Designing a minibinder against a bacterial CBS domain pair protein

A tryptophan stands out on the helical surface of this target, a bacterial CBS domain pair-containing protein. Hydrophobic side chains surround it, with charged and polar ones close by.

Target sequence: MRIASIMTKRVVTVQMDDTLRSINAIFCSAKFNHLLVLEDGELVGIISDRDLLKATSPFLGTAAERPQDASRWERKAHQIMTRDLITTHPHASIKDAVELLLRNSISCLPVLTEEGHVEGIVTWKDLIRTYMGLQGEATLECCNCGTIL

The starting design, a 93-residue minibinder: SEQEMIVRNMETFLNFLIYILSGGRPEFSSRATFLSREGDDYYFRLRVYRKNASGEPVLIAVPDYLFDARDESLRLASEESKRAFKKLLRELQ

This is the structural model for those sequences.
């Protein structure tokens, strides 16, 4: 089974100049853990919920918020994103993806075409859900156990 | 319970990861064991075995894993576990 068949194809992207305010709103409105940052259609960074946590303060949006806390909302995606990208391609194997995730201590792999365009992402959630979905098909459980994802 | 389901599902998934990484070779086996929970953080120990010339399973690596139930992410729990994983990859070649 290849990455293209299990990846999350509908990825949410932001641009380098998008603000922390808009990024936080996106994370709050949907249950995903990563945003891809594009510049002129090219992947240049990733923002994780950990990156967001580091960029925010527990006081933002609360009564304890100070003026210097409020200015954090205007920080840009490029100022908080992770630039050390580890990526994969649609024809990679599940084994290759697992090795990359564990070796590099990361939780998201962008899936790029040869031209560098983003086709999707692979996360631990995708891998676990794929495995558990195969287990949930009770009539095919033994086939699933013998089939490499 | 929710915890029991998470533990059971993750133990089976971790064993499946070894099956994937080993290419399904029968001389390799593994056993995942739940260690503890701190909030939404679930810790697991993965014992990986390889049969020797006599057919006896011999322990070759013991990486620990951290599963974060909030975002359903997985990582090696420590630097020691990262070293154990690197050793495991060499054994699985």
């Amino acid at each position: 089974m290849r990455i293209a068949s299990i990846m999350t194809k509908r990825v949410v992207t932001v641009q380098m100049d998008d603000t922390l305010r808009s990024i936080n709103a996106i994370f709050c409105s949907a249950k995903f853990n990563h945003l891809l940052v594009l510049e002129d259609g090219e992947l240049v960074g990733i923002i994780s919920d950990r990156d967001l946590l580091k960029a925010t303060s527990p006081f933002l949006g609360t009564a304890a918020e100070r003026p210097q806390d409020a200015s954090r909302w205007e920080r840009k995606a490029h100022q908080i994103m992770t630039r050390d990208l580890i990526t994969t391609h649609p024809h990679a194997s599940i084994k290759d993806a697992v090795e990359l995730l564990l070796r590099n201590s990361i939780s998201c792999l962008p899936v790029l075409t040869e031209e560098g365009h983003v086709e999707g992402i692979v996360t631990w959630k995708d891998l676990i859900r794929t495995y558990m979905g195969l287990q949930g098909e009770a009539t095919l459980e033994c086939c699933n156990c013998g089939t490499i994802l | 319970s929710e915890q029991e389901m998470i533990v059971r599902n993750m133990e089976t998934f971790l064993n499946f990861l070894i099956y994937i990484l080993s290419g399904g070779r029968p001389e390799f086996s593994s056993r995942a064991t739940f260690l503890s929970r701190e909030g939404d953080d679930y810790y697991f120990r993965l014992r990986v075995y390889r049969k020797n010339a006599s057919g006896e399973p011999v322990l070759i690596a013991v990486p620990d894993y951290l599963f974060d139930a909030r975002d359903e992410s997985l990582r090696l729990a420590s630097e020691e576990s990262k070293r154990a994983f690197k050793k495991l990859l060499r054994e699985l070649q």

The binder's first helix lies across that tryptophan, W124, and the target's V98, I128 and Y131. Its fifth strand makes a backbone hydrogen bond to W124, and its second helix meets target L102 and R103. All structures and binding changes here come from computer prediction rather than lab measurement. Each trial edits the running best, which is initially the starting design.

1. Problem: What happens when M10E and L21E put glutamates in the first helix? Solution: Predicted affinity falls sharply. Binder M10 originally rests on target I128, and L21 on target V98 and E99, but the variant has no reliable pose. Charge probably suits these largely hydrophobic spots poorly, though neither edit can be blamed alone.

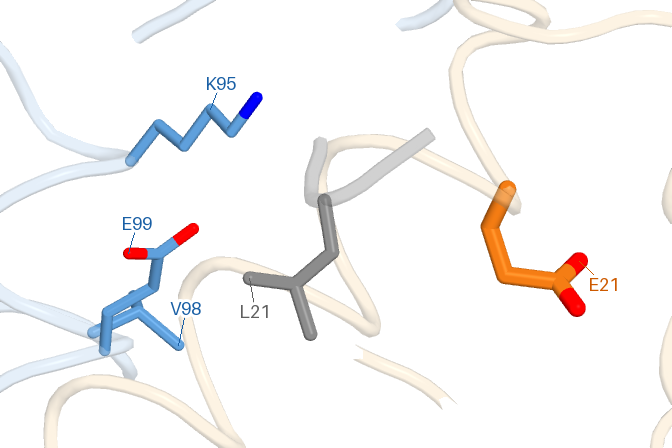
L21E, laid onto the earlier design's pose, with the old side chain gray, the new one orange, and target K95, V98 and E99 blue. The close-ups each come from a single predicted structure, whose polar contacts are dashed; the text counts only contacts that most of the models share.

2. Problem: How does F13Y fare in the same helix? Solution: It is predicted to impair binding severely. Binder F13 nestles among target W124, L127, I128 and Y131, whereas the tyrosine variant cannot be placed with confidence. This hydrophobic pocket may have no room for a hydroxyl.

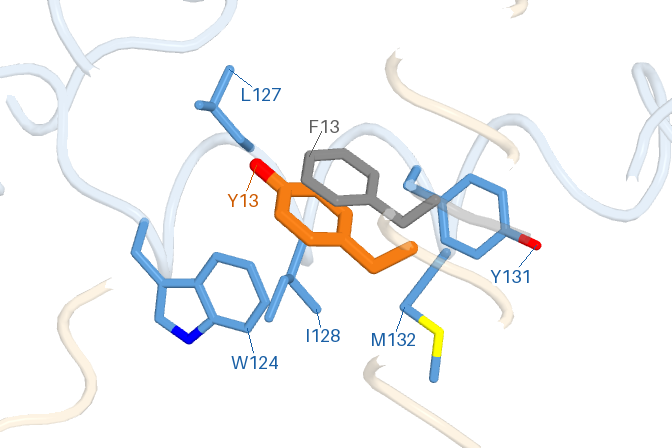
F13Y beside target W124, L127, I128 and Y131.

3. Problem: What about F13W with F16P? Solution: The pair greatly underperforms in silico. Binder F13 and F16 both lean on target Y131 beforehand, and the variant's pose is uncertain. Tryptophan could crowd the pocket, proline could disrupt the helix, or both.

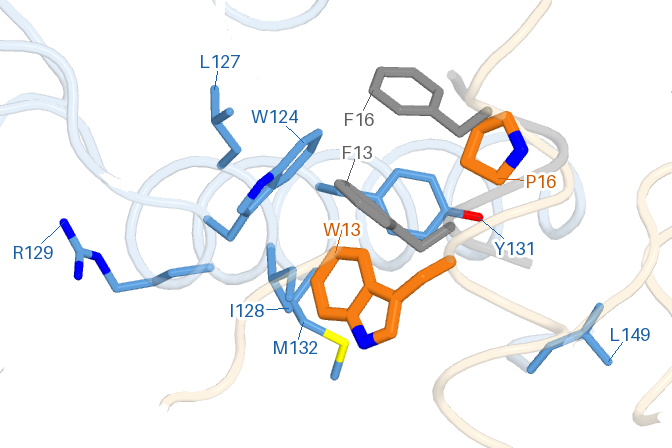
F13W and F16P near target W124, I128 and Y131.

4. Problem: What do L21Q and L89H, one in each helix, do? Solution: Predicted affinity decreases, so the starting design remains the running best. The pose shifts, and binder Q21 only grazes target K95 and E99, losing leucine's contact with V98. Binder H89 keeps target E99 but loses R103. Poorer hydrophobic packing at either position could be responsible.

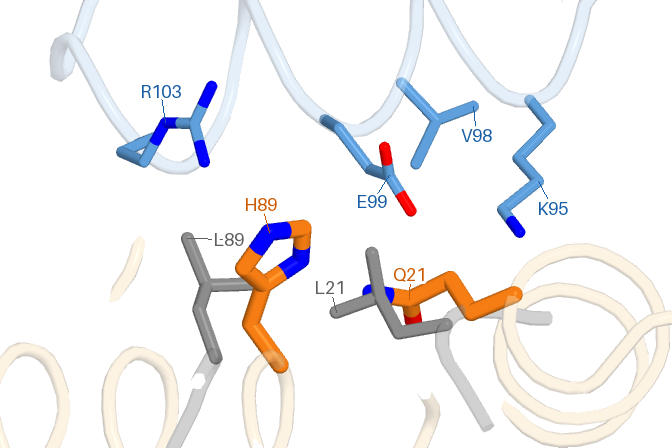
L21Q and L89H with target K95, V98, E99 and R103.

5. Problem: How does S73D affect the fifth strand? Solution: Predicted affinity rises, and the edit joins the running best. Serine merely brushes target S107 and W124, while aspartate hydrogen-bonds to S107. Binder E72 also gains a backbone-to-backbone hydrogen bond with target K125, suggesting a better-seated strand.

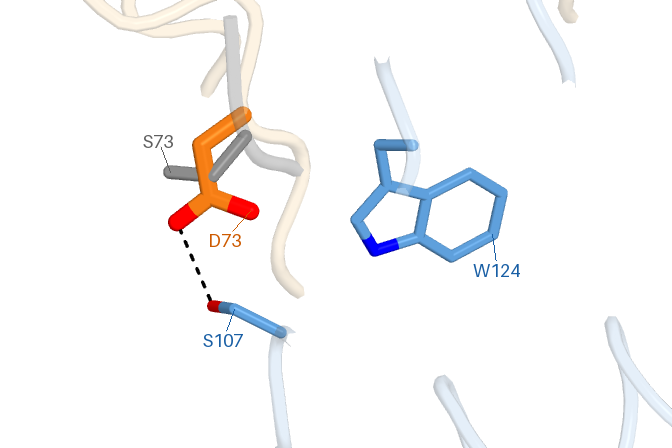
S73D next to target S107 and W124.

6. Problem: What comes of D71R, a charge reversal in the adjoining loop? Solution: It is predicted to strengthen binding greatly and is carried forward. Aspartate touches target N33 but sits near the similarly negative D49. Arginine forms a salt bridge with D49, adds a backbone hydrogen bond to N33, and lies against target R50 despite their shared charge. Binder D68 gains a salt bridge to R50. Turning repulsion into attraction probably contributes.

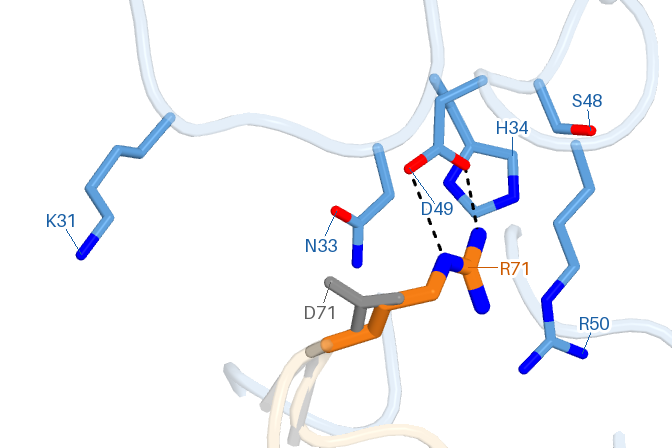
D71R among target N33, D49 and R50.

7. Problem: Where does D73Q lead? Solution: Predicted affinity falls, and D73 stays. Glutamine skims several target residues, including S107 and W124, without keeping the hydrogen bond to S107. Binder D68 also loses its salt bridge. The shorter carboxylate seems the better fit.

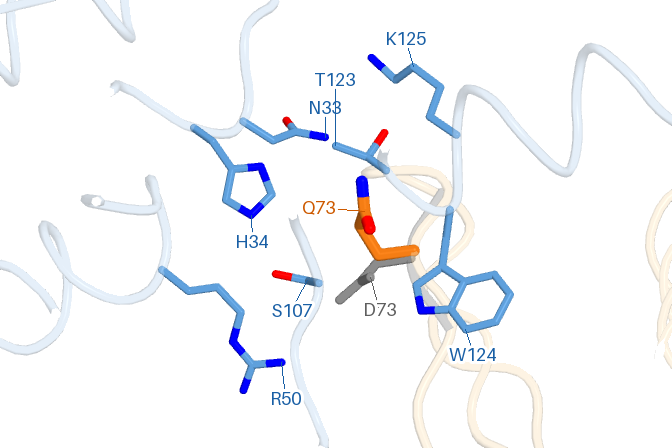
D73Q with target N33, S107, W124 and K125.

8. Problem: How does R71Q compare in the loop? Solution: It underperforms the running best in silico. Glutamine hydrogen-bonds to target N33 and D49, but the salt bridge to D49 disappears, as does binder D68's to target R50. Neutral hydrogen bonds apparently cannot replace those charge pairs.

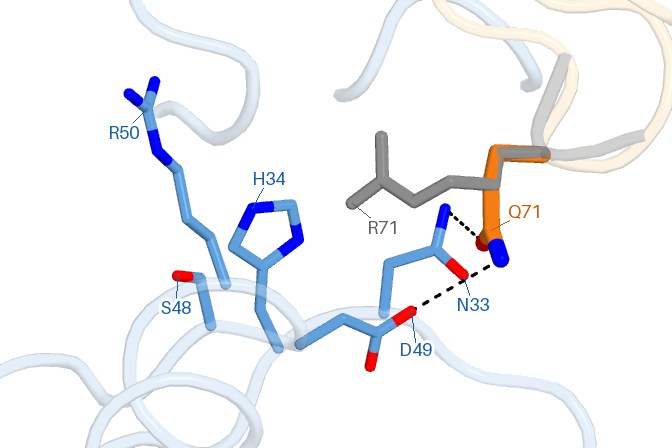
R71Q facing target N33, D49 and R50.

9. Problem: What if R71K accompanies the fifth-strand edit L76Y? Solution: Together they are predicted to weaken binding. Lysine preserves the salt bridge to target D49 but not the backbone hydrogen bond to N33, and binder D68's bridge goes too. Binder Y76 retains contact with target L102, hydrogen-bonds to its backbone and reaches S105. Charge alone may be insufficient at position 71, but the edits' effects cannot be separated.

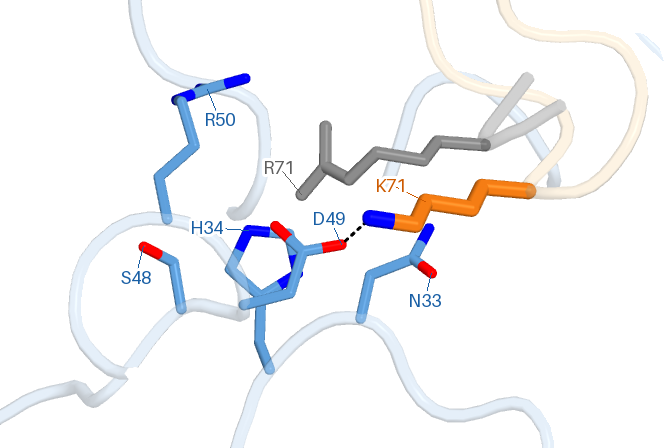
R71K alongside target N33, D49 and R50.

10. Problem: What does F13I do in the first helix? Solution: Predicted affinity decreases steeply. Isoleucine still touches target I128 and Y131 but misses W124 and L127. Binder M10 loses target I128, and E72 loses its backbone bond to target K125 and a salt bridge to R129. The pocket seems to need phenylalanine's shape as well as its hydrophobicity.

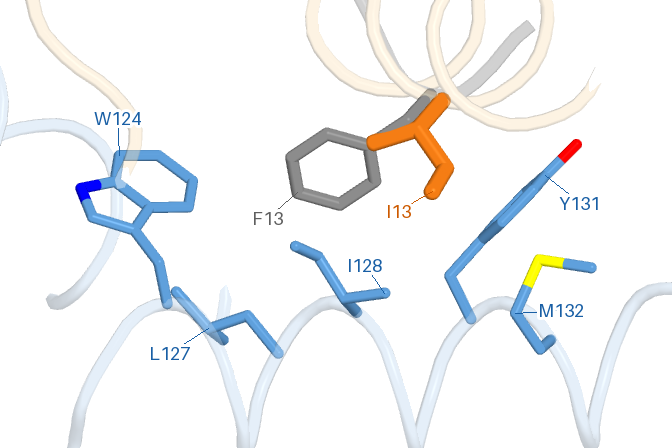
F13I amid target W124, L127, I128 and Y131.

11. Problem: How does N15S, also in the first helix, turn out? Solution: Predicted affinity is essentially unchanged, and the edit is not kept. Neither side chain engages the target consistently. Elsewhere, binder T12 gains a hydrogen bond to target Y131, while F85 loses target R103.

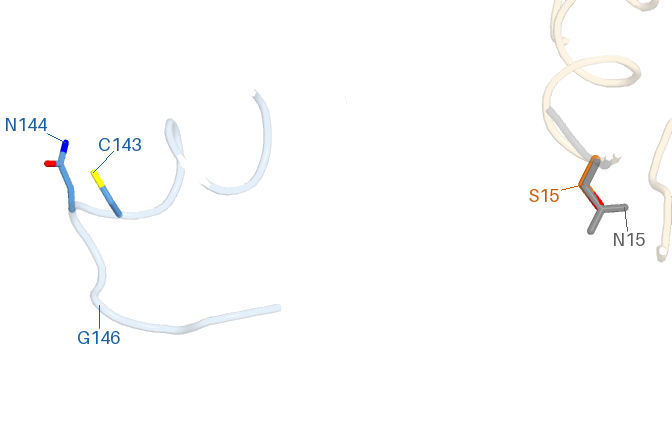
N15S with target C143, N144 and G146.

12. Problem: What follows from T12G and F85M, one in each helix? Solution: The pair outperforms in silico and becomes the running best. Glycine gives up most of threonine's contact with target Y131, and methionine keeps target L102 but not R103. Binder F16, K82 and L89 gain packing against target L134, S105 and L102, respectively, while binder Y65 and L76 leave L102 and E72 loses its backbone bond. Smaller side chains may let the helices settle, but the contacts offer no clear explanation, and neither edit earns sole credit.

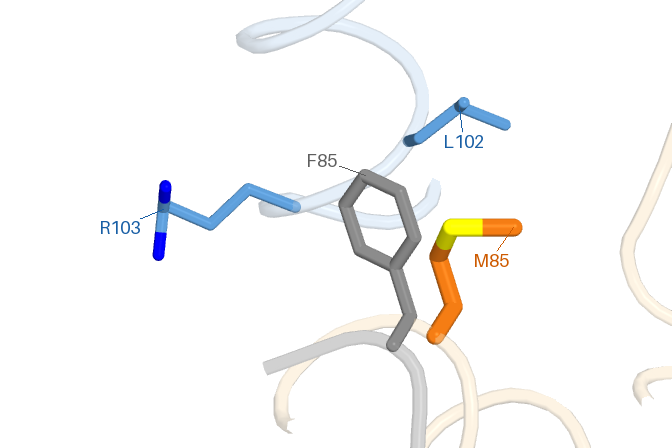
F85M beside target L102 and R103.

13. Problem: What is the effect of F16Y? Solution: Predicted binding holds level, so F16 stays. Either ring reaches from the first helix to target Y131 and L134. This position seems to have room for a hydroxyl, unlike position 13.

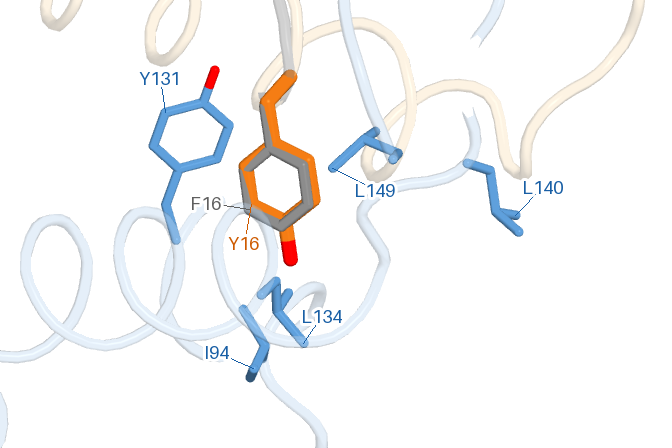
F16Y near target Y131 and L134.

14. Problem: How does the loop respond to R71W? Solution: The edit is predicted to impair binding. Tryptophan keeps the backbone hydrogen bond to target N33 and rests against D49, but cannot form a salt bridge. Binder E72 also loses its bridge to target R129. Bulk appears a poor substitute for charge.

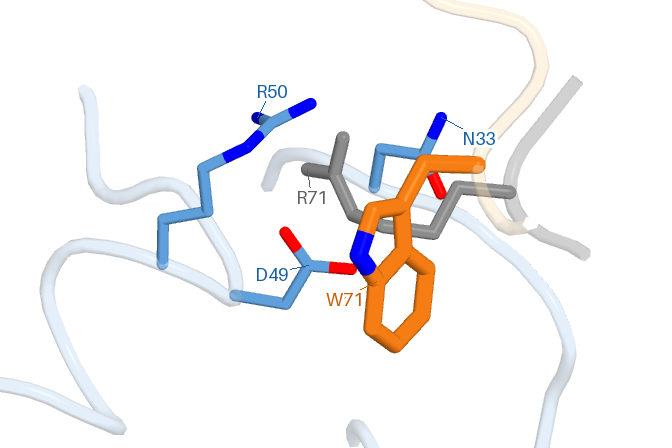
R71W with target N33, D49 and R50.

15. Problem: What does N9L change, early in the first helix? Solution: It performs about the same in silico and is set aside. Leucine keeps asparagine's contact with target M132 and adds Y131. Binder G12 gains a backbone hydrogen bond to Y131, while E72 loses its bridge to target R129. Extra packing need not raise predicted affinity.

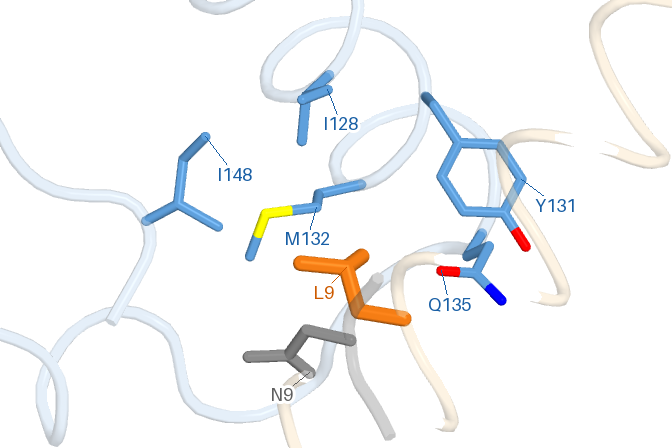
N9L next to target Y131, M132 and Q135.

16. Problem: And R31M, in the binder's first strand? Solution: Predicted affinity stays about level, and R31 remains. Neither residue has a lasting target contact. Binder E72's bridge to target R129 again disappears, which suggests it is dispensable.

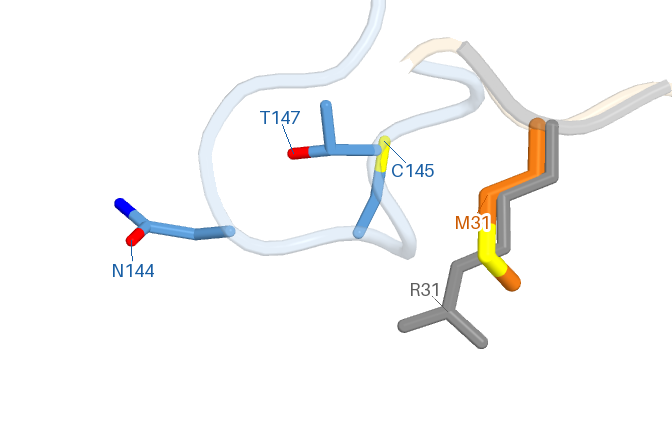
R31M with target N144, C145 and T147.

17. Problem: How does L21V fare in the first helix? Solution: It roughly matches the running best in silico and is not adopted. Valine sits against target V98 and E99 just as leucine does, so a smaller hydrophobic side chain appears sufficient.

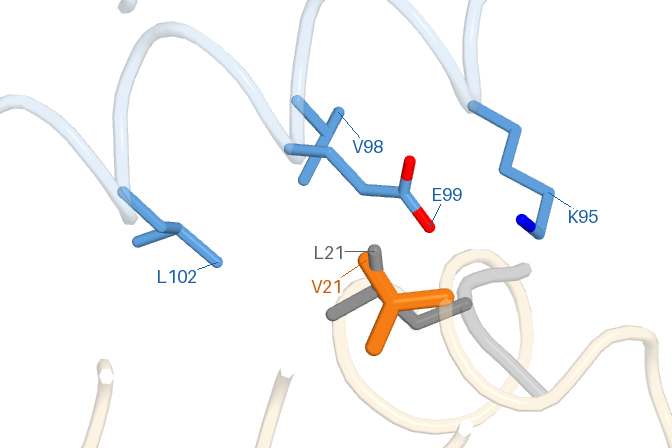
L21V beside target K95, V98, E99 and L102.

The overall best design carries T12G, D71R, S73D and F85M. It has a confidently modelled interface and is predicted to bind far better than the start.

Final sequence: SEQEMIVRNMEGFLNFLIYILSGGRPEFSSRATFLSREGDDYYFRLRVYRKNASGEPVLIAVPDYLFDARREDLRLASEESKRAMKKLLRELQ

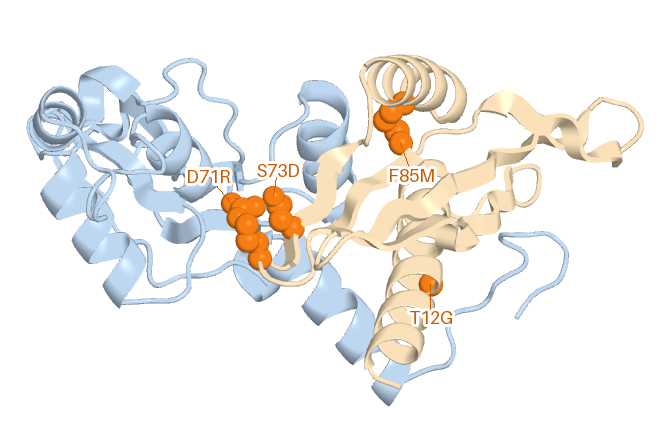
The final complex, with the target pale blue, the binder pale orange, and side chains that differ from the start as orange spheres.

For this target, the predictions favor a hydrophobic helix face built around binder F13, which fills the pocket of target W124, L127, I128 and Y131. Binder M10, F16, L17 and L21 extend that face, with tyrosine tolerated at 16 and valine at 21. Binder M85 and L89 cover target L102, although M85 is supported only in combination with G12.

At the polar edge, they favor arginine at binder position 71, pairing with target D49 while engaging N33, and aspartate at 73, hydrogen-bonding to target S107. They argue against tyrosine or isoleucine at 13, aspartate, glutamine or tryptophan at 71, and serine or glutamine at 73. Paired edits suggest, less firmly, avoiding proline within the first helix and keeping charged or polar side chains out of positions 10, 21 and 89.